# Substitutions in a nanobody against a bacterial helix-turn-helix protein

Target, a bacterial helix-turn-helix protein: MTIPAHRIAFGERLRTLRRELGWSSQEAFAHHVGLDRTYISGLERGSRNPTLDVIVKLAHGLDVKPAELLSTIY

Starting nanobody: QVQLVESGGGSVQAGGSLRLSCAASGNISSVRSFGWFRQAPGKEREGVAALSLRIDYAYYADSVKGRFTVSLDNAKNTVYLQMNSLKPEDTALYYCAALPATSRGPILSVDFYAYWGQGTQVTVSA

Backbone model:
Amino acid sequence: MTIPAHRIAFGERLRTLRRELGWSSQEAFAHHVGLDRTYISGLERGSRNPTLDVIVKLAHGLDVKPAELLSTIY
Amino acid sequence: QVQLVESGGGSVQAGGSLRLSCAASGNISSVRSFGWFRQAPGKEREGVAALSLRIDYAYYADSVKGRFTVSLDNAKNTVYLQMNSLKPEDTALYYCAALPATSRGPILSVDFYAYWGQGTQVTVSA
């Protein structure tokens, strides 16, 4: 029922970075990182809890340190 | 600002190997990535491989994945491209390029690289 605030923050940060770094399409980005588009959509909405390995995979796909994806989580 | 000088090009038979070098000088601390690009006659310049200095990670075009390896010797500020299992389709003028730290573009996109070498020719005969 209630999505944790940290998942919402992560998802919004992922969407922001993805778009800023030239990945306007979820589908193109999902293909680039080797993940399912619906999984990327779920992450951005906060409905999925990514593993550390997934966080690293996303960060590498964006050419950023994993810390940048986590920067809005307190 | 950043100067790049390629070397190591030449002619080789299909199945052979070459190692390209790119000596970098100037304001290296301002570089986000070193990239290798190539341009065959009549074609547009395309990304081949890049090494992110931000996260120490290598990127490859699908056409060269598993055959080419990009690396950096920090002591010499020299970027290498090891090219194995070369094919005639790899024949091109190869460029070393540097992506500025201020750039937010994709790491294999030609459009975002600001510093370029003169290029070195690689010719692969059947």

The site centers on the target's helical H60 and the loop residues D63, V64 and K65. At the start, the nanobody's R32 (CDR1) forms a salt bridge with D63. In CDR2, S52 hydrogen-bonds to D63, R54 to its backbone and Y59 to the backbone of H60, while I55 and Y57 add packing. R104 (CDR3) reaches target E20 and L21.

All structures and outcomes here are predictions, with no measured affinities behind them. Numbering runs sequentially along each chain, not by an antibody scheme. Each trial is compared with the working design, the best so far, and only substitutions that improve on it are kept.

## Trial 1

R54→T + I55→P, both in CDR2, is computed to be unfavorable. R54 bonded to the backbone of target D63, and I55 rested against target H60, D63, V64 and K65. The variant has no reliable pose. Threonine's shorter reach or proline's backbone constraint could be responsible.

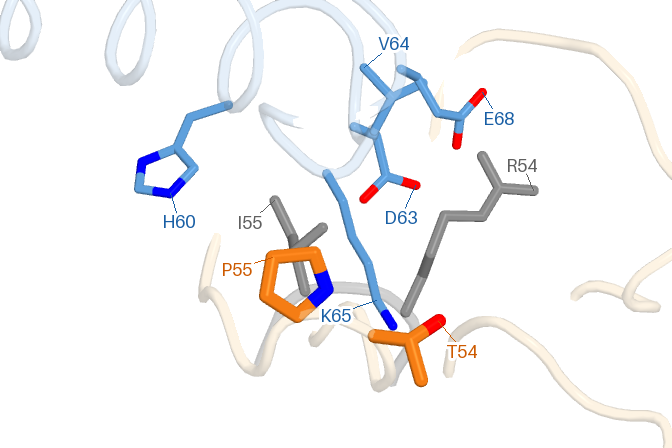
R54→T and I55→P overlaid on the earlier pose near target H60, D63, V64, K65 and E68, with old side chains gray, new ones orange and target residues blue. In every panel, a dashed line is a polar contact in that particular model; the text counts only contacts that most of the models share.

## Trial 2

R54→Y + I107→T, in CDR2 and CDR3, comes out far ahead in the prediction and becomes the working design. Y54 gives up arginine's bond to the target D63 backbone, instead lying against V64 and K65 and hydrogen-bonding to E68. A ring tipped with a hydroxyl plausibly suits this mix of nonpolar surface and carboxylate. T107 sits against D63, which I107 only grazed.

Elsewhere, binder R32 gains a bond to the D63 backbone, binder Y59 meets target H32, and framework D62 bonds to target H31. Binder R104 loses its salt bridge to target E20 and now pairs with E68. The credit belongs to the two substitutions jointly.

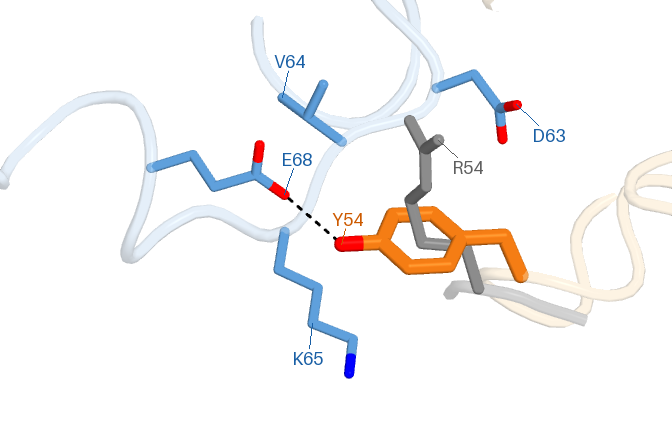
R54→Y beside target D63, V64, K65 and E68.

## Trial 3

Y54→R + A58→E + T102→S is markedly inferior by the score. Arginine returns to the target D63 backbone, abandoning tyrosine's contacts with V64, K65 and E68. The binder's R32 backbone contact, D62 hydrogen bond and R104 salt bridge also go. Positions 58 (CDR2) and 102 (CDR3) make no steady contact before or after, so losing Y54 is the likeliest cause, though it is not isolated.

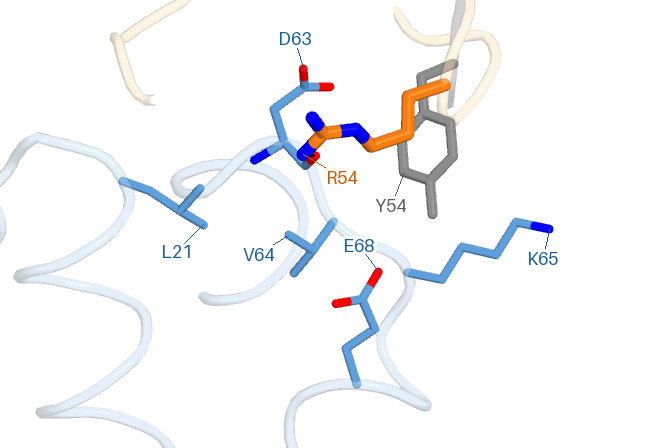
Y54→R with target L21, D63, V64, K65 and E68.

## Trial 4

I55→T, alone in CDR2, is expected to hurt. Threonine gains a hydrogen bond to target D63 and still touches D63 and V64, but loses H60 and K65. The new bond apparently does not repay the loss of isoleucine's broader nonpolar contact.

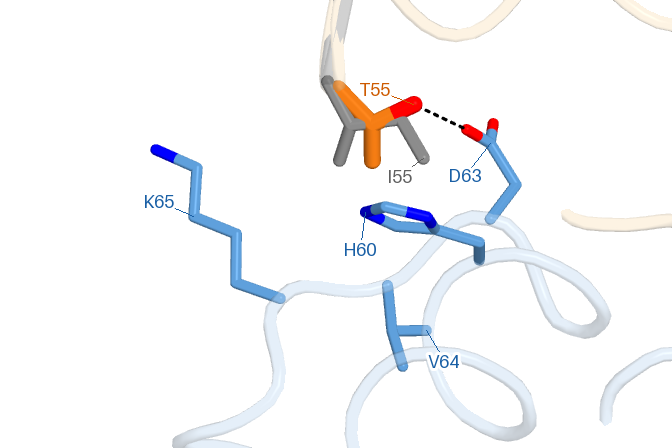
I55→T among target H60, D63, V64 and K65.

## Trial 5

R32→K + Y54→D + I55→L, spanning CDR1 and CDR2, is predicted to be very harmful. No dependable complex emerges, so explanations are tentative. Lysine offers fewer hydrogen-bond donors than R32, which held both the side chain and backbone of target D63. Aspartate would bring negative charge near target E68, and leucine branches differently from I55.

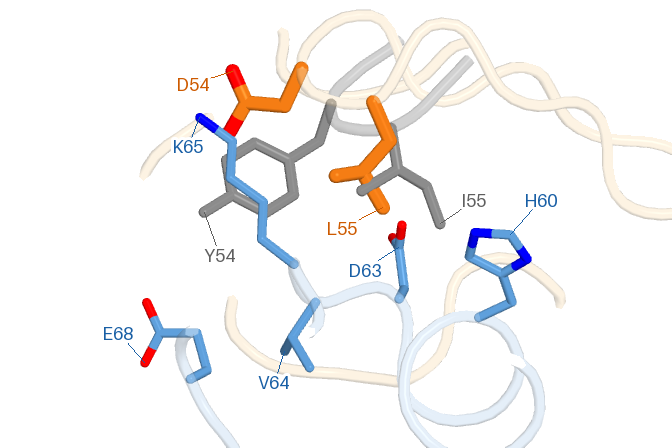
Y54→D and I55→L near target H60, D63, V64, K65 and E68.

## Trial 6

With Y54→R + Y57→S, the design falls far behind in the prediction. CDR2 loses the ring that covered target V64 and K65 and the one that leaned on H60, and placement becomes uncertain. Aromatic packing may matter at either position or both.

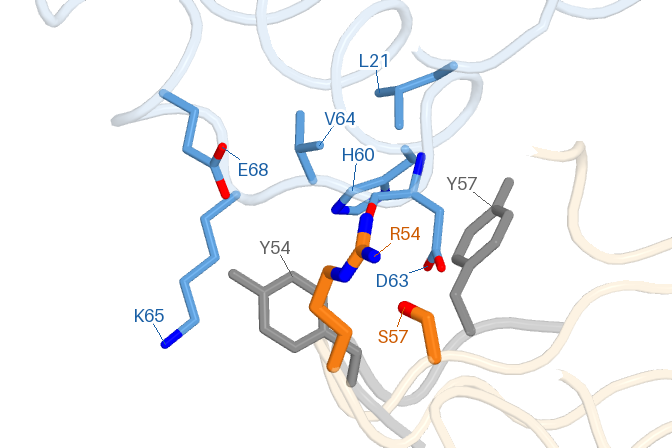
Y54→R and Y57→S with target L21, H60, D63, V64, K65 and E68.

## Trial 7

S52→N + Y54→F, both in CDR2, is computed to be strongly unfavorable. Phenylalanine keeps the ring but lacks a hydroxyl for target E68. Asparagine may be too large where serine bonded to target D63. Without a trustworthy pose or separate tests, these possibilities cannot be told apart.

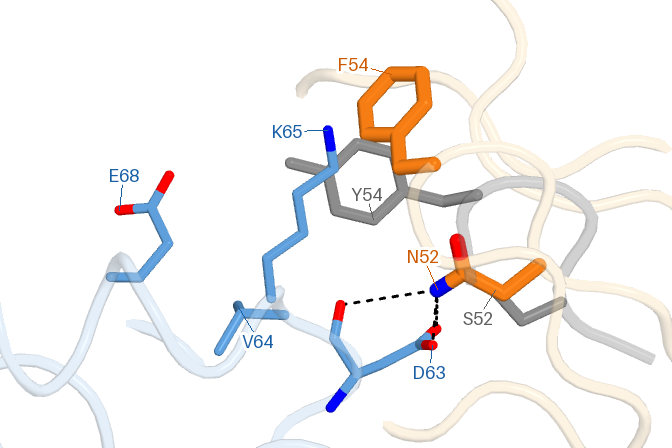
S52→N and Y54→F beside target D63, V64, K65 and E68.

## Trial 8

The single substitution I55→K is expected to hurt badly, and the model no longer settles on a pose. A flexible, charged chain probably fits poorly where isoleucine nestled among target H60, D63, V64 and K65. The acidic D63 is close, but so is the positive K65.

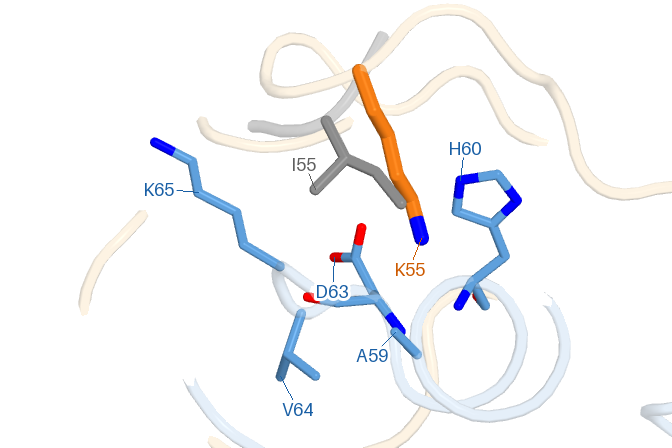
I55→K overlaid on the earlier pose, with target A59, H60, D63, V64 and K65.

## Trial 9

Y54→H + R104→M is far inferior by the score. Both original residues, in CDR2 and CDR3, engaged target E68, and R104 also touched L21. Histidine is shorter than tyrosine and methionine cannot form a salt bridge, so E68 may lose its partners. The pose is too uncertain to confirm this.

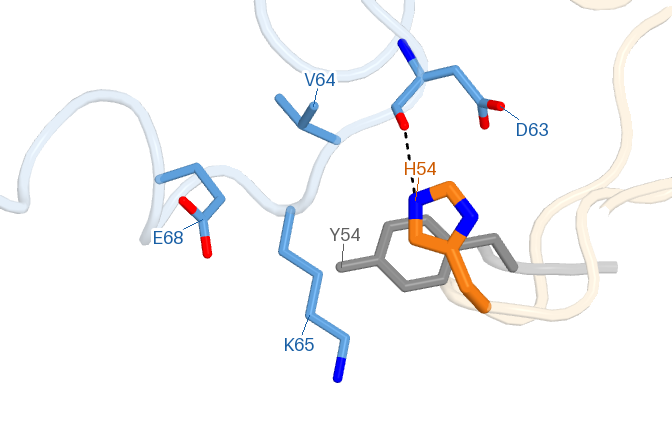
Y54→H near target D63, V64, K65 and E68.

## Trial 10

S52→N + Y59→L + P106→F comes out well behind in the prediction, with no reliable docking. S52 and Y59 in CDR2 both hydrogen-bonded to target D63, and Y59 also bonded to the H60 backbone; leucine's side chain can do neither. In CDR3, phenylalanine adds bulk where proline met target G22 and W23. Their individual effects are unknown.

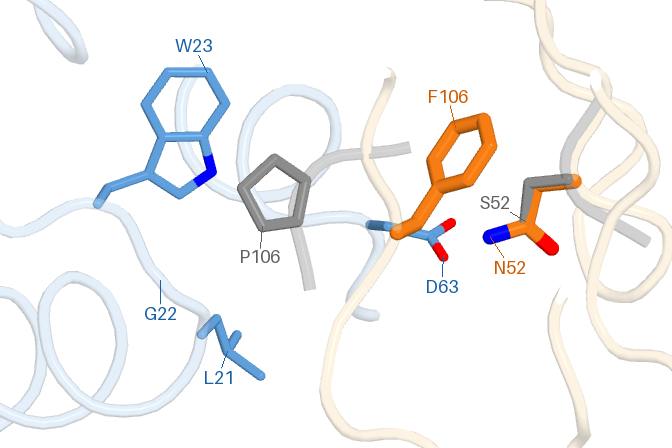
S52→N and P106→F overlaid on the earlier pose, with target L21, G22, W23 and D63.

## Trial 11

The combination I55→H + Y57→H + P106→N is predicted to be very harmful. Polar side chains replace the CDR2 residues lying against target H60 and the CDR3 proline against target G22 and W23. Reduced nonpolar contact is a plausible cause, but no convincing pose is available to inspect.

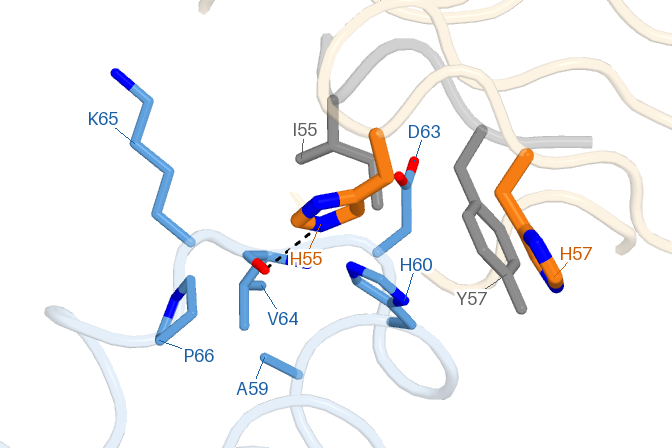
I55→H and Y57→H near target A59, H60, D63, V64, K65 and P66.

## Trial 12

S52→K + G105→W is computed to be highly unfavorable. Small residues give way to large ones: S52 in CDR2 bonded to target D63, and G105 in CDR3 just brushed target L21. Crowding at either spot might explain why the binder can no longer be placed with confidence.

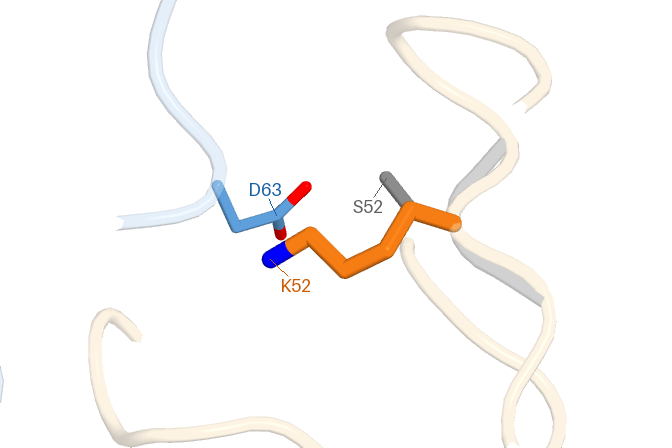
S52→K overlaid on the earlier pose, beside target D63.

## Trial 13

P106→K, in CDR3, is predicted to be helpful and joins the working design. Lysine keeps proline's contact with target G22 and W23 and adds a hydrogen bond to the G22 backbone. Proline has no hydrogen-bond donor, so supplying one while preserving the packing probably accounts for the gain.

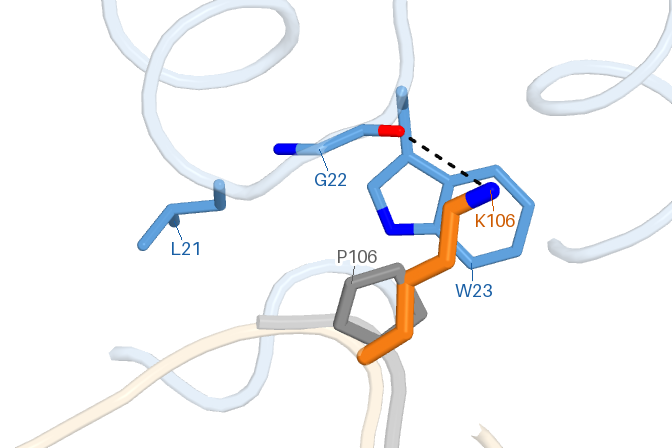
P106→K against target L21, G22 and W23.

## Trial 14

S52→N + I55→Y + K106→N is expected to hurt severely and yields no dependable pose. Larger side chains replace the CDR2 residues fitted around target D63, while a shorter one faces target G22 and W23. Every variant with N52 has fared poorly, but always alongside other substitutions.

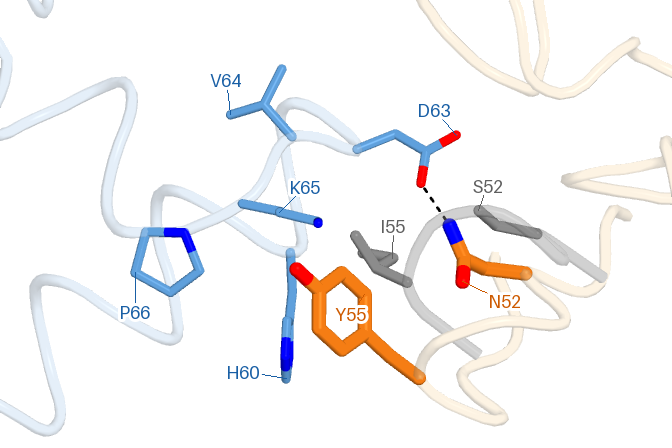
S52→N and I55→Y near target H60, D63, V64, K65 and P66.

## Trial 15

K106→I + T107→I + F112→L, all in CDR3, is superior by the score and is carried forward. I106 still lies against target G22 and W23, but a main-chain hydrogen bond with the L21 backbone replaces lysine's bond to G22. A nonpolar side chain may suit the tryptophan well. The restored I107 only skims target D63, and position 112 has no steady contact either way. No substitution earns the credit alone, though T107 appears dispensable here.

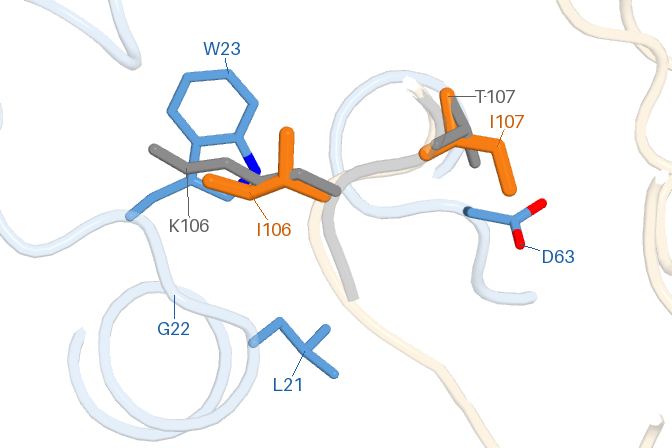
K106→I and T107→I with target L21, G22, W23 and D63.

## Trial 16

I106→P + D111→E, again in CDR3, comes out behind in the prediction. Proline retains contact with target G22 and W23 but loses the backbone bond to L21, consistent with its missing amide hydrogen. Binder I107 moves closer to target D63, and position 111 stays without a steady contact. The lost bond is the likeliest explanation.

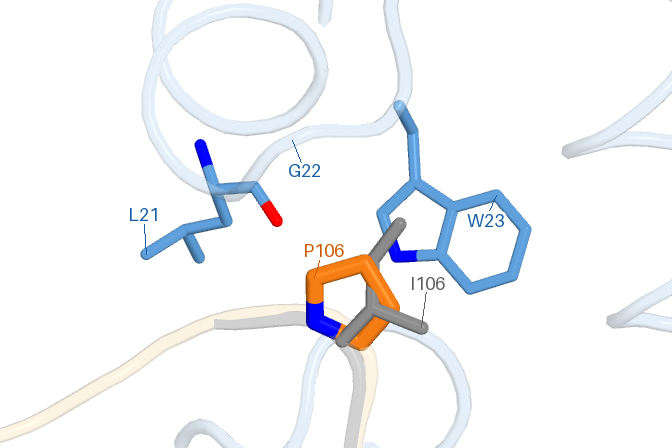
I106→P beside target L21, G22 and W23.

## Trial 17

S52→R + Y54→W + G105→R is computed to be strongly unfavorable, leaving the pose unresolved. All three side chains grow, at spots facing target D63, E68 and L21 respectively. Crowding may outweigh any attraction between arginine and D63, and tryptophan lacks the hydroxyl that tyrosine offered E68.

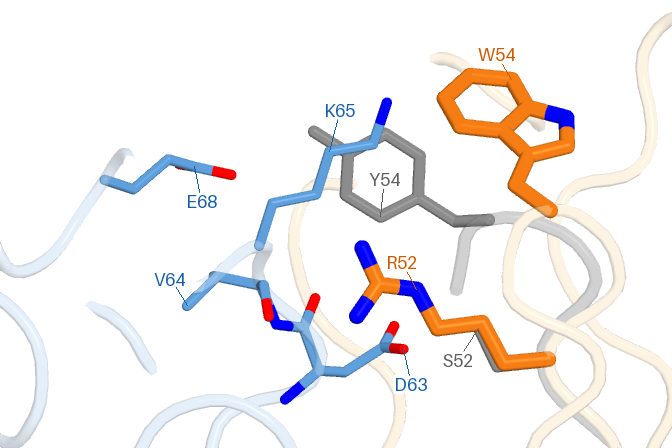
S52→R and Y54→W overlaid on the earlier pose, with target D63, V64, K65 and E68.

## The final design

The best design overall comes from trial 15: QVQLVESGGGSVQAGGSLRLSCAASGNISSVRSFGWFRQAPGKEREGVAALSLYIDYAYYADSVKGRFTVSLDNAKNTVYLQMNSLKPEDTALYYCAALPATSRGIILSVDLYAYWGQGTQVTVSA

It differs from the start by R54→Y + P106→I + F112→L. It comes out far ahead of the start in the prediction, with a confidently modelled interface.

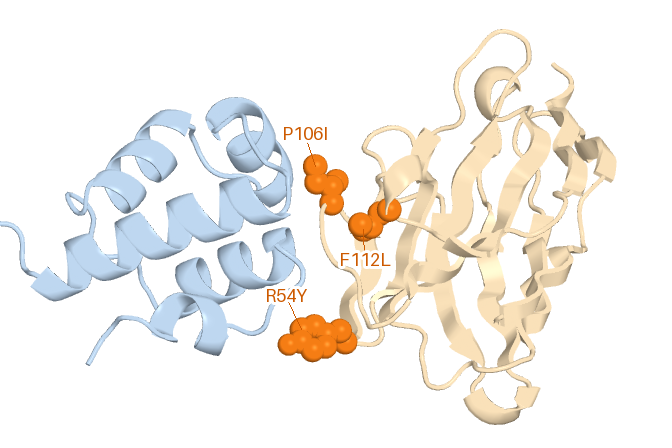
The final complex, with the target pale blue, the binder pale orange and side chains that differ from the start as orange spheres.

## What this target wants from a binder

The predictions favor surrounding target D63 with polar partners: a salt bridge from binder R32 and hydrogen bonds from the small S52 and from Y59. Beside these, they favor nonpolar I55 against target H60, D63 and V64, and aromatic Y57 against H60. At binder position 54 they prefer tyrosine, which covers target V64 and K65 and shares E68 with R104. Framework D62 adds a bond to target H31. At binder position 106, they favor a residue that both contacts target G22 and W23 and hydrogen-bonds to the nearby backbone, as lysine and isoleucine do.

The clearest things to avoid, each supported by a single-substitution comparison, are threonine or lysine at binder position 55 and proline at 106. The predictions also disfavor replacing Y54 or enlarging S52 or G105, although that evidence comes only from combined substitutions.